The target was an OmpR/PhoB-type domain-containing protein from unclassified Candidatus Peregrinibacteria, possibly a single domain of it.

Target sequence: MKILIITLDKVKTKTLKQEMLQLGIKTRIITPQETDEAWITQYRMVYIHASISGENYEHSIRAVRHLSWDIPFILHSIPTQEIHNAFLIPATSNAFTLAQTIRDIAKRPRENKITKIKYKDLTLDPDRRTIRRESKEEKLRNKEFNIIEILMMNPGRTVTKTELTEILWDRNTTMLSNTLQVHMSSLRRKIDKGFHKKLIHTVPCVGYRLEE

Starting binder, a 94-residue minibinder: MSAEELARAFRRFLRRFLERLRRRGVEVVSGKARAEIELIELKFRFYGERYRANFYIGPLDEEYLEQLVEMVLRHLRRVDELYAARARRRRLSS

Predicted complex (target, then binder):
């Protein structure tokens, strides 16, 4: 099995890599700036090293989730955003103990295949990254998937533009307000176009709501 | 060690963890021990928002318990800072 390690302390991370290799686990070491690589899905898990904190920490989590909805994390701090499939452990300076802990978490079978998310006649398939309404099925781009997933987990509740921006976009990236509007227009075309009942609603000056 | 003994040990650990968090002023919603997968799920609330945290539990000792408590408290401090920053922005924009 392969584990991705995101770190700012490559020296301590090489020691951890050696301990993990002795346990039969191959690892790749990257920095937060390298998380945009397209190969994230080859890894069993992502471990974010204790050397990462603050802005780099939240950025690394968002970047990985942009590339993979369901890859499990091993984390040393509770993120400010809600994260699925995350395992929290205390920080430790002992590389042997840390490697054993990571191995023990990684050896567990994945108990929860991500299930389809449903609201009324709308079905989101996380594995295929598709949205279906009755007989109409569309593939979703990464941002579209993340937006509709948040809305479908909060049916009947207004999700603010700020909440969507903070969850979906890197804090270091300036987002034009029209970028969110472009994604919402695409989602409406894929979900509401051709149907009498519209599910996606704009709440002026506030945000968006999924409701029948 | 039997599955029942392990489950009891996890429930005792969970009880101590939740009690410690409550004594520190954390609004605990629920806690669940899943000894078979060495996990404790915590749900808590702060500033009206709900949080879920899944902790992997290796050792069942006091030092580990206190480290988990500190992880929760650090999170609350970060949320406090975010709310303080929001309040400052609103004053400057009015």
């Amino acid at each position: 099995m392969k584990i991705l390690i995101i770190t700012l302390d490559k020296v301590k991370t090489k020691t951890l890599k050696q301990e993990m290799l002795q346990l039969g686990i191959k690892t790749r070491i990257i920095t937060p700036q390298e998380t945009d690589e397209a190969w994230i899905t080859q890894y069993r898990m992502v471990y974010i090293h204790a050397s990462i904190s603050g802005e780099n920490y939240e950025h690394s989590i968002r970047a990985v989730r942009h590339l993979s909805w369901d890859i499990p994390f091993i984390l040393h701090s509770i993120p400010t955003q809600e994260i699925h499939n995350a395992f929290l452990i205390p920080a430790t300076s002992n590389a042997f103990t840390l490697a054993q802990t990571i191995r023990d978490i990684a050896k567990r079978p994945r108990e929860n295949k991500i299930t389809k998310i449903k609201y009324k006649d709308l079905t989101l398939d996380p594995d295929r990254r598709t949205i279906r309404r009755e007989s109409k099925e569309e593939k979703l781009r990464n941002k579209e998937f993340n937006i509709i997933e948040i809305l479908m987990m909060n049916p009947g509740r207004t999700v603010t533009k700020t909440e969507l921006t903070e969850i979906l976009w890197d804090r270091n990236t300036t987002m034009l307000s029209n970028t969110l509007q472009v994604h919402m227009s695409s989602l409406r075309r894929k979900i509401d176009k051709g149907f009498h009942k519209k599910l996606i609603h704009t709440v002026p000056c506030v945000g968006y709501r999924l409701e029948e | 060690m039997s599955a029942e003994e392990l489950a009891r040990a996890f429930r005792r650990f969970l009880r101590r963890f939740l009690e410690r968090l409550r004594r520190r002023g954390v609004e605990v919603v629920s806690g669940k021990a899943r000894a078979e997968i060495e996990l404790i799920e915590l749900k808590f609330r702060f500033y009206g928002e709900r949080y879920r945290a899944n902790f992997y539990i290796g050792p069942l000792d006091e030092e580990y318990l206190e480290q988990l408590v500190e992880m929760v408290l650090r999170h609350l401090r970060r949320v406090d800072e975010l709310y303080a920053a929001r309040a400052r922005r609103r004053r400057l924009s009015s």

The site centered on the target's strand from Ala86 to Ile89, flanked by loop residues Ile78, Thr80 and Pro90. The binder's third strand paired with it, Asn54 and Tyr56 forming backbone hydrogen bonds to target Leu88. The binder's second helix lay across the flanking loops, and its Arg34 formed a salt bridge with target Glu111.

All structures and binding effects described here were computed, and none was measured. Each design made one substitution in the template, the best binder up to that point.

## Design 1: position 78

Changing binder arginine 78 to proline, in the second helix, sharply decreased predicted affinity. The arginine had hydrogen-bonded to the backbone of target Ile78, whereas proline made no lasting contact. Binder Phe44 also lost Ile78, although Glu38 gained a contact with target Arg108. Proline lacks a backbone amide hydrogen and may have distorted the helix as well.

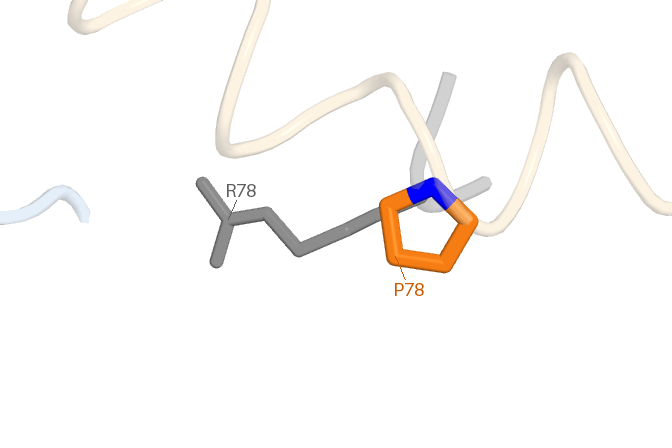
Arginine 78 to proline, old binder overlaid on the new pose, with the old side chain gray and the new orange; target residues, blue in close-ups, are too distant to appear. Throughout, dashed lines are the polar contacts of just the one model drawn; the text follows the consensus of the predictions, so the two can differ.

## Design 2: position 64

With tyrosine 64 changed to phenylalanine, the binder was predicted to bind far more weakly. This second-helix tyrosine had rested against target Pro90, and the variant could not be placed reliably. Only a hydroxyl was removed, and the ring contact does not explain so large an effect.

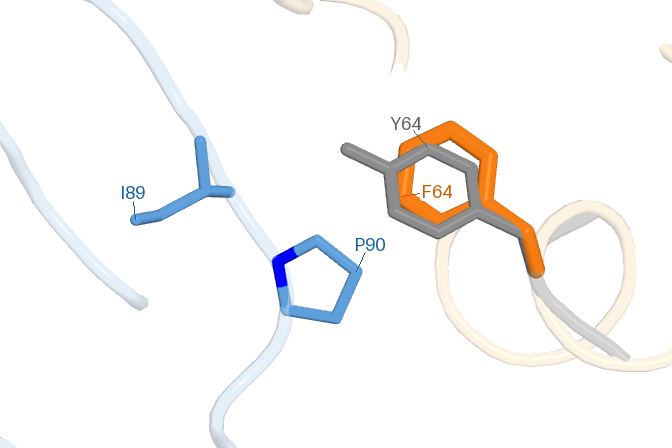
Tyrosine 64 to phenylalanine, overlaid on the earlier pose, with target Ile89 and Pro90.

## Design 3: position 44

The substitution of phenylalanine 44 to glutamate, in the second strand, was computed to be highly unfavorable. The ring had lain against target Ile78, and no dependable binding mode emerged without it. A carboxylate is costly to bury and was probably a poor partner for that nonpolar side chain.

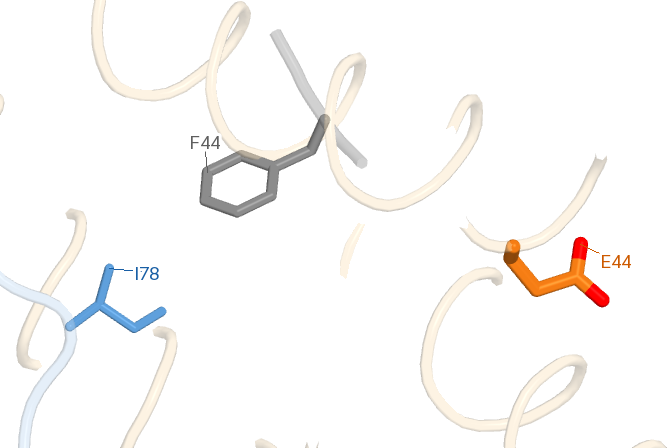
Phenylalanine 44 to glutamate, overlaid on the earlier pose, with target Ile78.

## Design 4: position 72

Predicted affinity was much lower after the change of valine 72 to alanine in the second helix. The valine had only grazed target Ile78, yet the variant's placement became uncertain. Its main role may have been to fill space between the binder's helix and sheet.

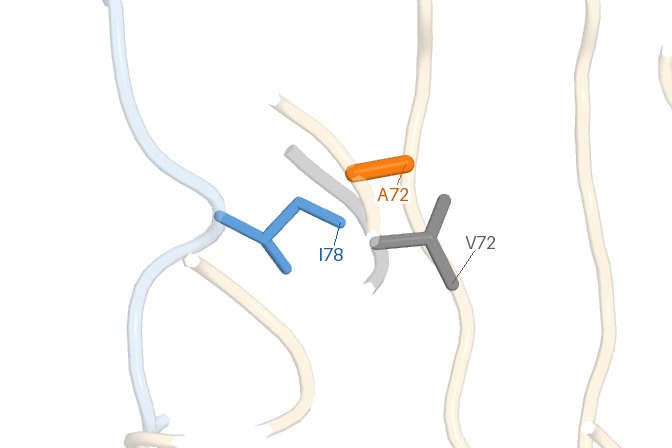
Valine 72 to alanine, overlaid on the earlier pose, with target Ile78.

## Design 5: position 75

Changing histidine 75 to phenylalanine, also in the second helix, increased predicted affinity. Histidine had touched target Ile78 and hydrogen-bonded to its backbone. Phenylalanine gave up that bond but contacted both Ile78 and Thr80, while binder Met71 gained a contact with Ile78. Broader nonpolar coverage of this loop apparently outweighed the lost bond. This design became the template.

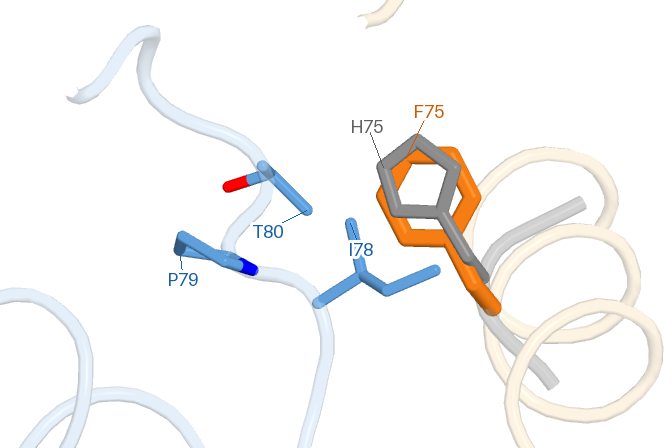
Histidine 75 to phenylalanine, with target Ile78, Pro79 and Thr80.

## Design 6: position 51

The substitution of tyrosine 51 to leucine, in the third strand, greatly decreased predicted affinity. Tyrosine had made only marginal contact with target Thr80, but the leucine variant had no well-defined pose. The aromatic ring may have supported the binder's own sheet, since its target contact explains little.

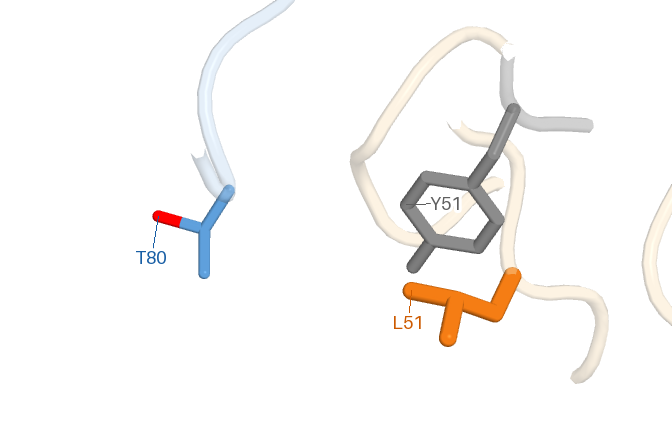
Tyrosine 51 to leucine, overlaid on the earlier pose, with target Thr80.

## Design 7: position 68

Changing leucine 68 to asparagine in the second helix gave a binder predicted to bind more weakly. Leucine had sat against target Pro90, which asparagine only brushed, and a new contact between binder Ile37 and target Glu111 did not compensate. A polar amide probably suited these nonpolar surroundings poorly, and asparagine is also a weak helix former.

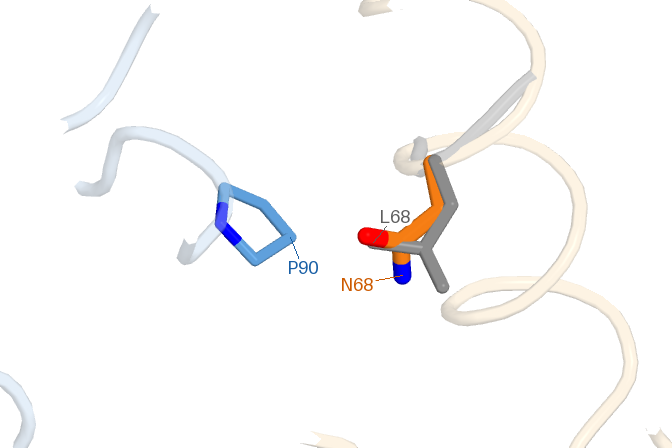
Leucine 68 to asparagine, old binder overlaid on the new pose, with target Pro90.

## Design 8: position 78

The substitution of binder arginine 78 to asparagine was computed to be unfavorable. In the current template, the arginine formed a salt bridge with target Glu58. The shorter, neutral asparagine found no stable partner, and a salt bridge between binder Arg52 and target Glu82 also disappeared. Together with the proline result, this suggested a preference for a long, positive side chain compatible with the helix.

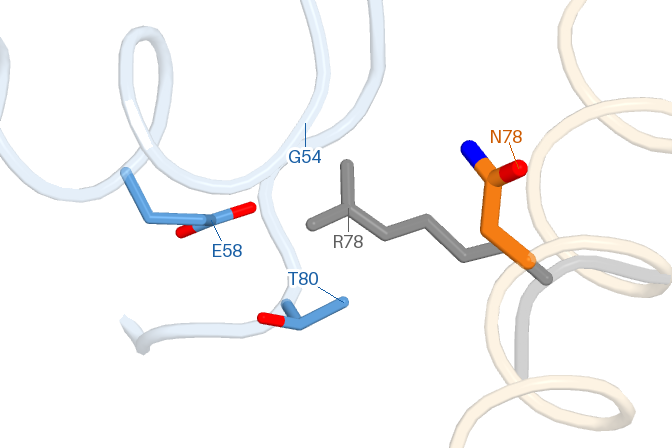
Arginine 78 to asparagine, with target Gly54, Glu58 and Thr80.

## Design 9: position 75

Predicted affinity decreased steeply on changing phenylalanine 75 to tyrosine. Tyrosine kept the contacts with target Ile78 and Thr80, added Pro79 and hydrogen-bonded to the Thr80 backbone. These gains do not explain the outcome, although accommodating the hydroxyl may have cost more than its bond returned.

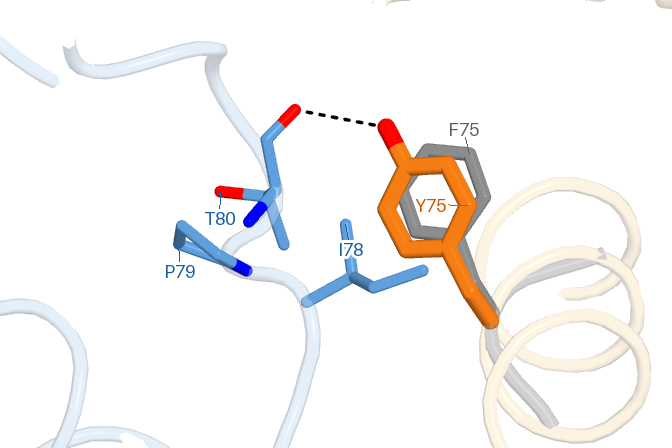
Phenylalanine 75 to tyrosine, old binder overlaid on the new pose, with target Ile78, Pro79 and Thr80.

## Design 10: position 75

Changing phenylalanine 75 to tryptophan was computed to be strongly unfavorable. Where phenylalanine had fitted against target Ile78 and Thr80, tryptophan left the binder's position in doubt. Its fused rings were probably too bulky for the space beside this loop.

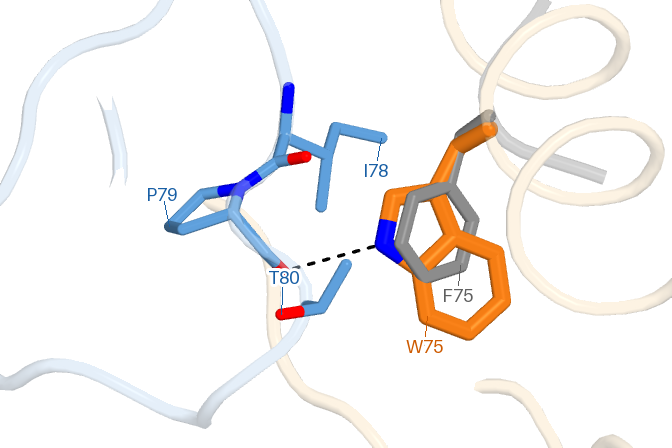
Phenylalanine 75 to tryptophan, with target Ile78, Pro79 and Thr80.

## Design 11: position 72

With valine 72 changed to arginine, predicted affinity was far lower. Valine had lain at the fringe of target Ile78, and the variant gave no trustworthy complex. The smaller alanine had fared similarly, which suggested a snug, nonpolar space that tolerated neither a cavity nor a long, charged side chain.

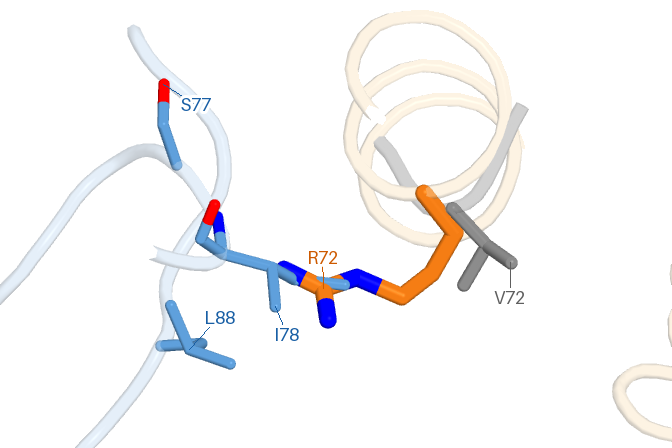
Valine 72 to arginine, overlaid on the earlier pose, with target Ser77, Ile78 and Leu88.

## Design 12: position 68

The substitution of leucine 68 to methionine left predicted affinity essentially unchanged. Methionine did not maintain leucine's contact with target Pro90, and binder Met71 lost its contact with Ile78. Compared with asparagine, this suggested that a nonpolar, helix-favoring residue mattered more here than touching Pro90. The template retained leucine.

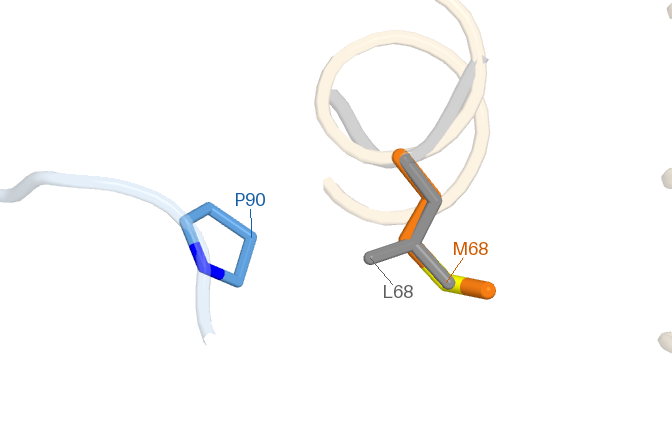
Leucine 68 to methionine, with target Pro90.

## Design 13: position 75

Changing phenylalanine 75 to threonine produced a binder predicted to bind much more weakly. Threonine still touched target Ile78 but no longer reached Thr80. New contacts of binder Tyr56 with target Arg108, and of binder Met71 with target Ser77, did not offset this. Across the residues tried, the position appeared to prefer a wholly nonpolar ring of moderate size.

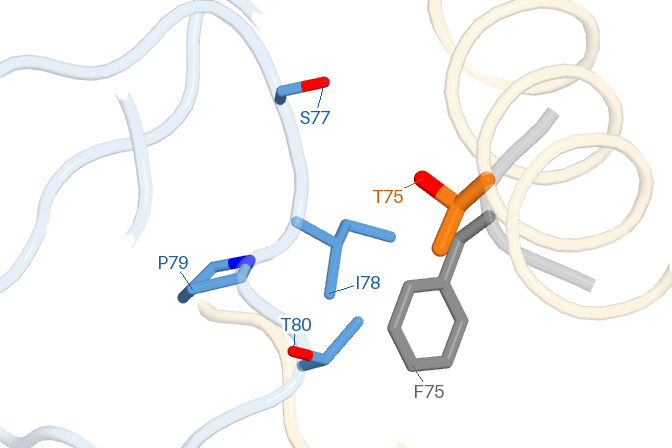
Phenylalanine 75 to threonine, with target Ser77, Ile78, Pro79 and Thr80.

## Design 14: position 53

A large decrease in predicted affinity followed the change of alanine 53 to serine in the third strand. The alanine methyl had nestled against target Ile78, and the serine variant could not be positioned with confidence. The added hydroxyl may have been buried without a hydrogen-bonding partner.

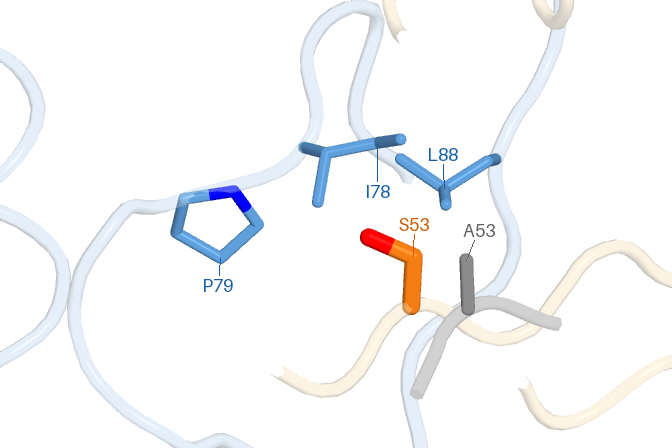
Alanine 53 to serine, overlaid on the earlier pose, with target Ile78, Pro79 and Leu88.

## Design 15: position 55

The substitution of phenylalanine 55 to methionine, in the same strand, was computed to be very unfavorable. Both side chains contacted target Leu88, so the contacts alone did not account for the difference. A flat, rigid ring may have filled this space better than a flexible chain.

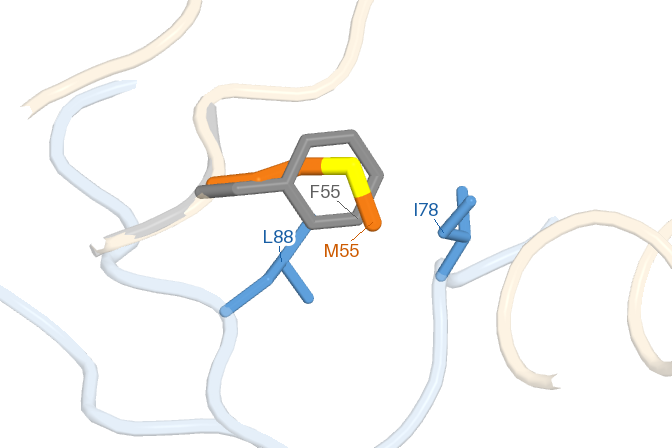
Phenylalanine 55 to methionine, with target Ile78 and Leu88.

## Design 16: position 56

Predicted affinity was lower after changing tyrosine 56 to arginine in the third strand. Arginine preserved the backbone hydrogen bond to target Leu88 and the contacts with Ile89 and Ile105, but lost Thr101. It also brought a positive charge close to target Arg108, and binder Met71 lost contact with Ile78. Charge repulsion and reduced packing probably both contributed.

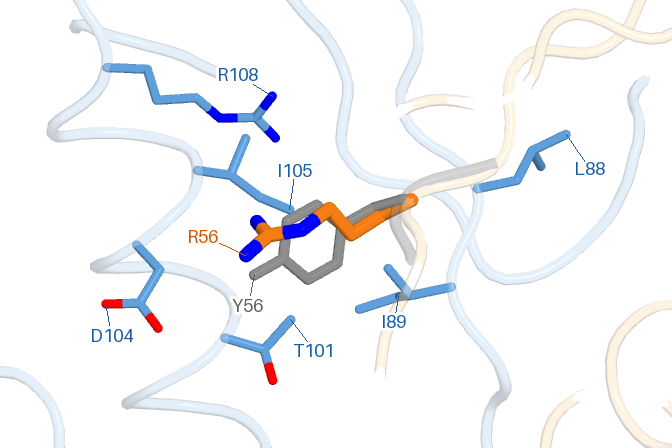
Tyrosine 56 to arginine, old binder overlaid on the new pose, with target Leu88, Ile89, Thr101, Asp104, Ile105 and Arg108.

## Design 17: position 50

With arginine 50 changed to threonine in the third strand, the binder was predicted to bind more tightly. Neither residue made a persistent target contact, so any benefit was presumably indirect. Threonine favors strands and may have steadied the sheet, or removing a charge may have helped this arginine-rich binder. The substitution was retained.

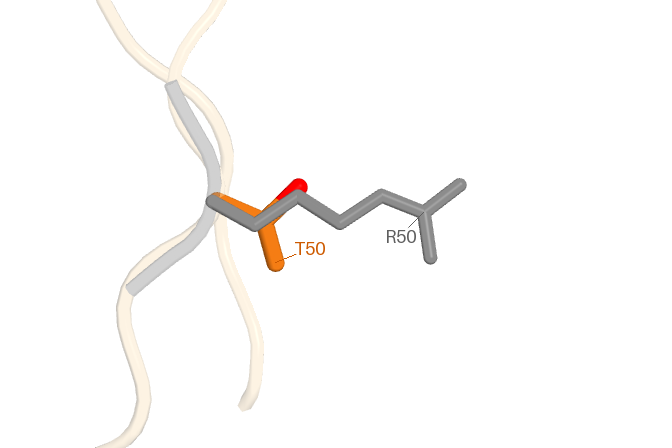
Arginine 50 to threonine, with no target residue near enough to appear.

## Final design and site preferences

Design 17 was the best overall, combining histidine 75 to phenylalanine with arginine 50 to threonine. Its predicted affinity was much higher than that of the starting binder, and its interface was modelled with confidence.

Final sequence: MSAEELARAFRRFLRRFLERLRRRGVEVVSGKARAEIELIELKFRFYGETYRANFYIGPLDEEYLEQLVEMVLRFLRRVDELYAARARRRRLSS

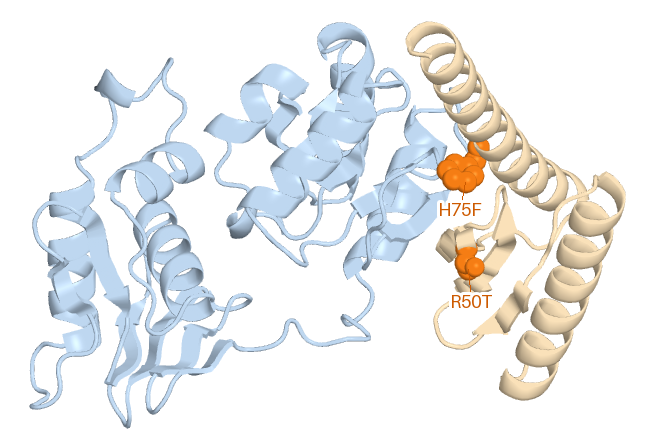
The final complex, with the target pale blue, the binder pale orange and the side chains that differ from the start as orange spheres.

The predictions favored a binder strand paired with target Leu88 through the backbones of Asn54 and Tyr56, surrounded by closely fitted nonpolar side chains. Binder Phe44, Ala53, Met71 and Phe75 enclosed target Ile78, and Phe55 covered Leu88. Tyr56 reached target Ile89, Thr101 and Ile105, while Tyr64, Gln67, Leu68 and Met71 lay around target Pro90. At the edge, binder Arg34 and Glu38 formed salt bridges with target Glu111 and Arg108, respectively, though neither position was varied.

Among the residues tried, the predictions favored phenylalanine at binder positions 44, 55 and 75, alanine at 53, tyrosine at 56 and 64, and leucine or methionine at 68. They also favored Thr50, Tyr51, Val72 and Arg78, despite little or no target contact in the final design. They disfavored polar or charged replacements in the cluster around target Ile78, rings larger than phenylalanine at 75, proline at binder position 78 and positive charge beside target Arg108.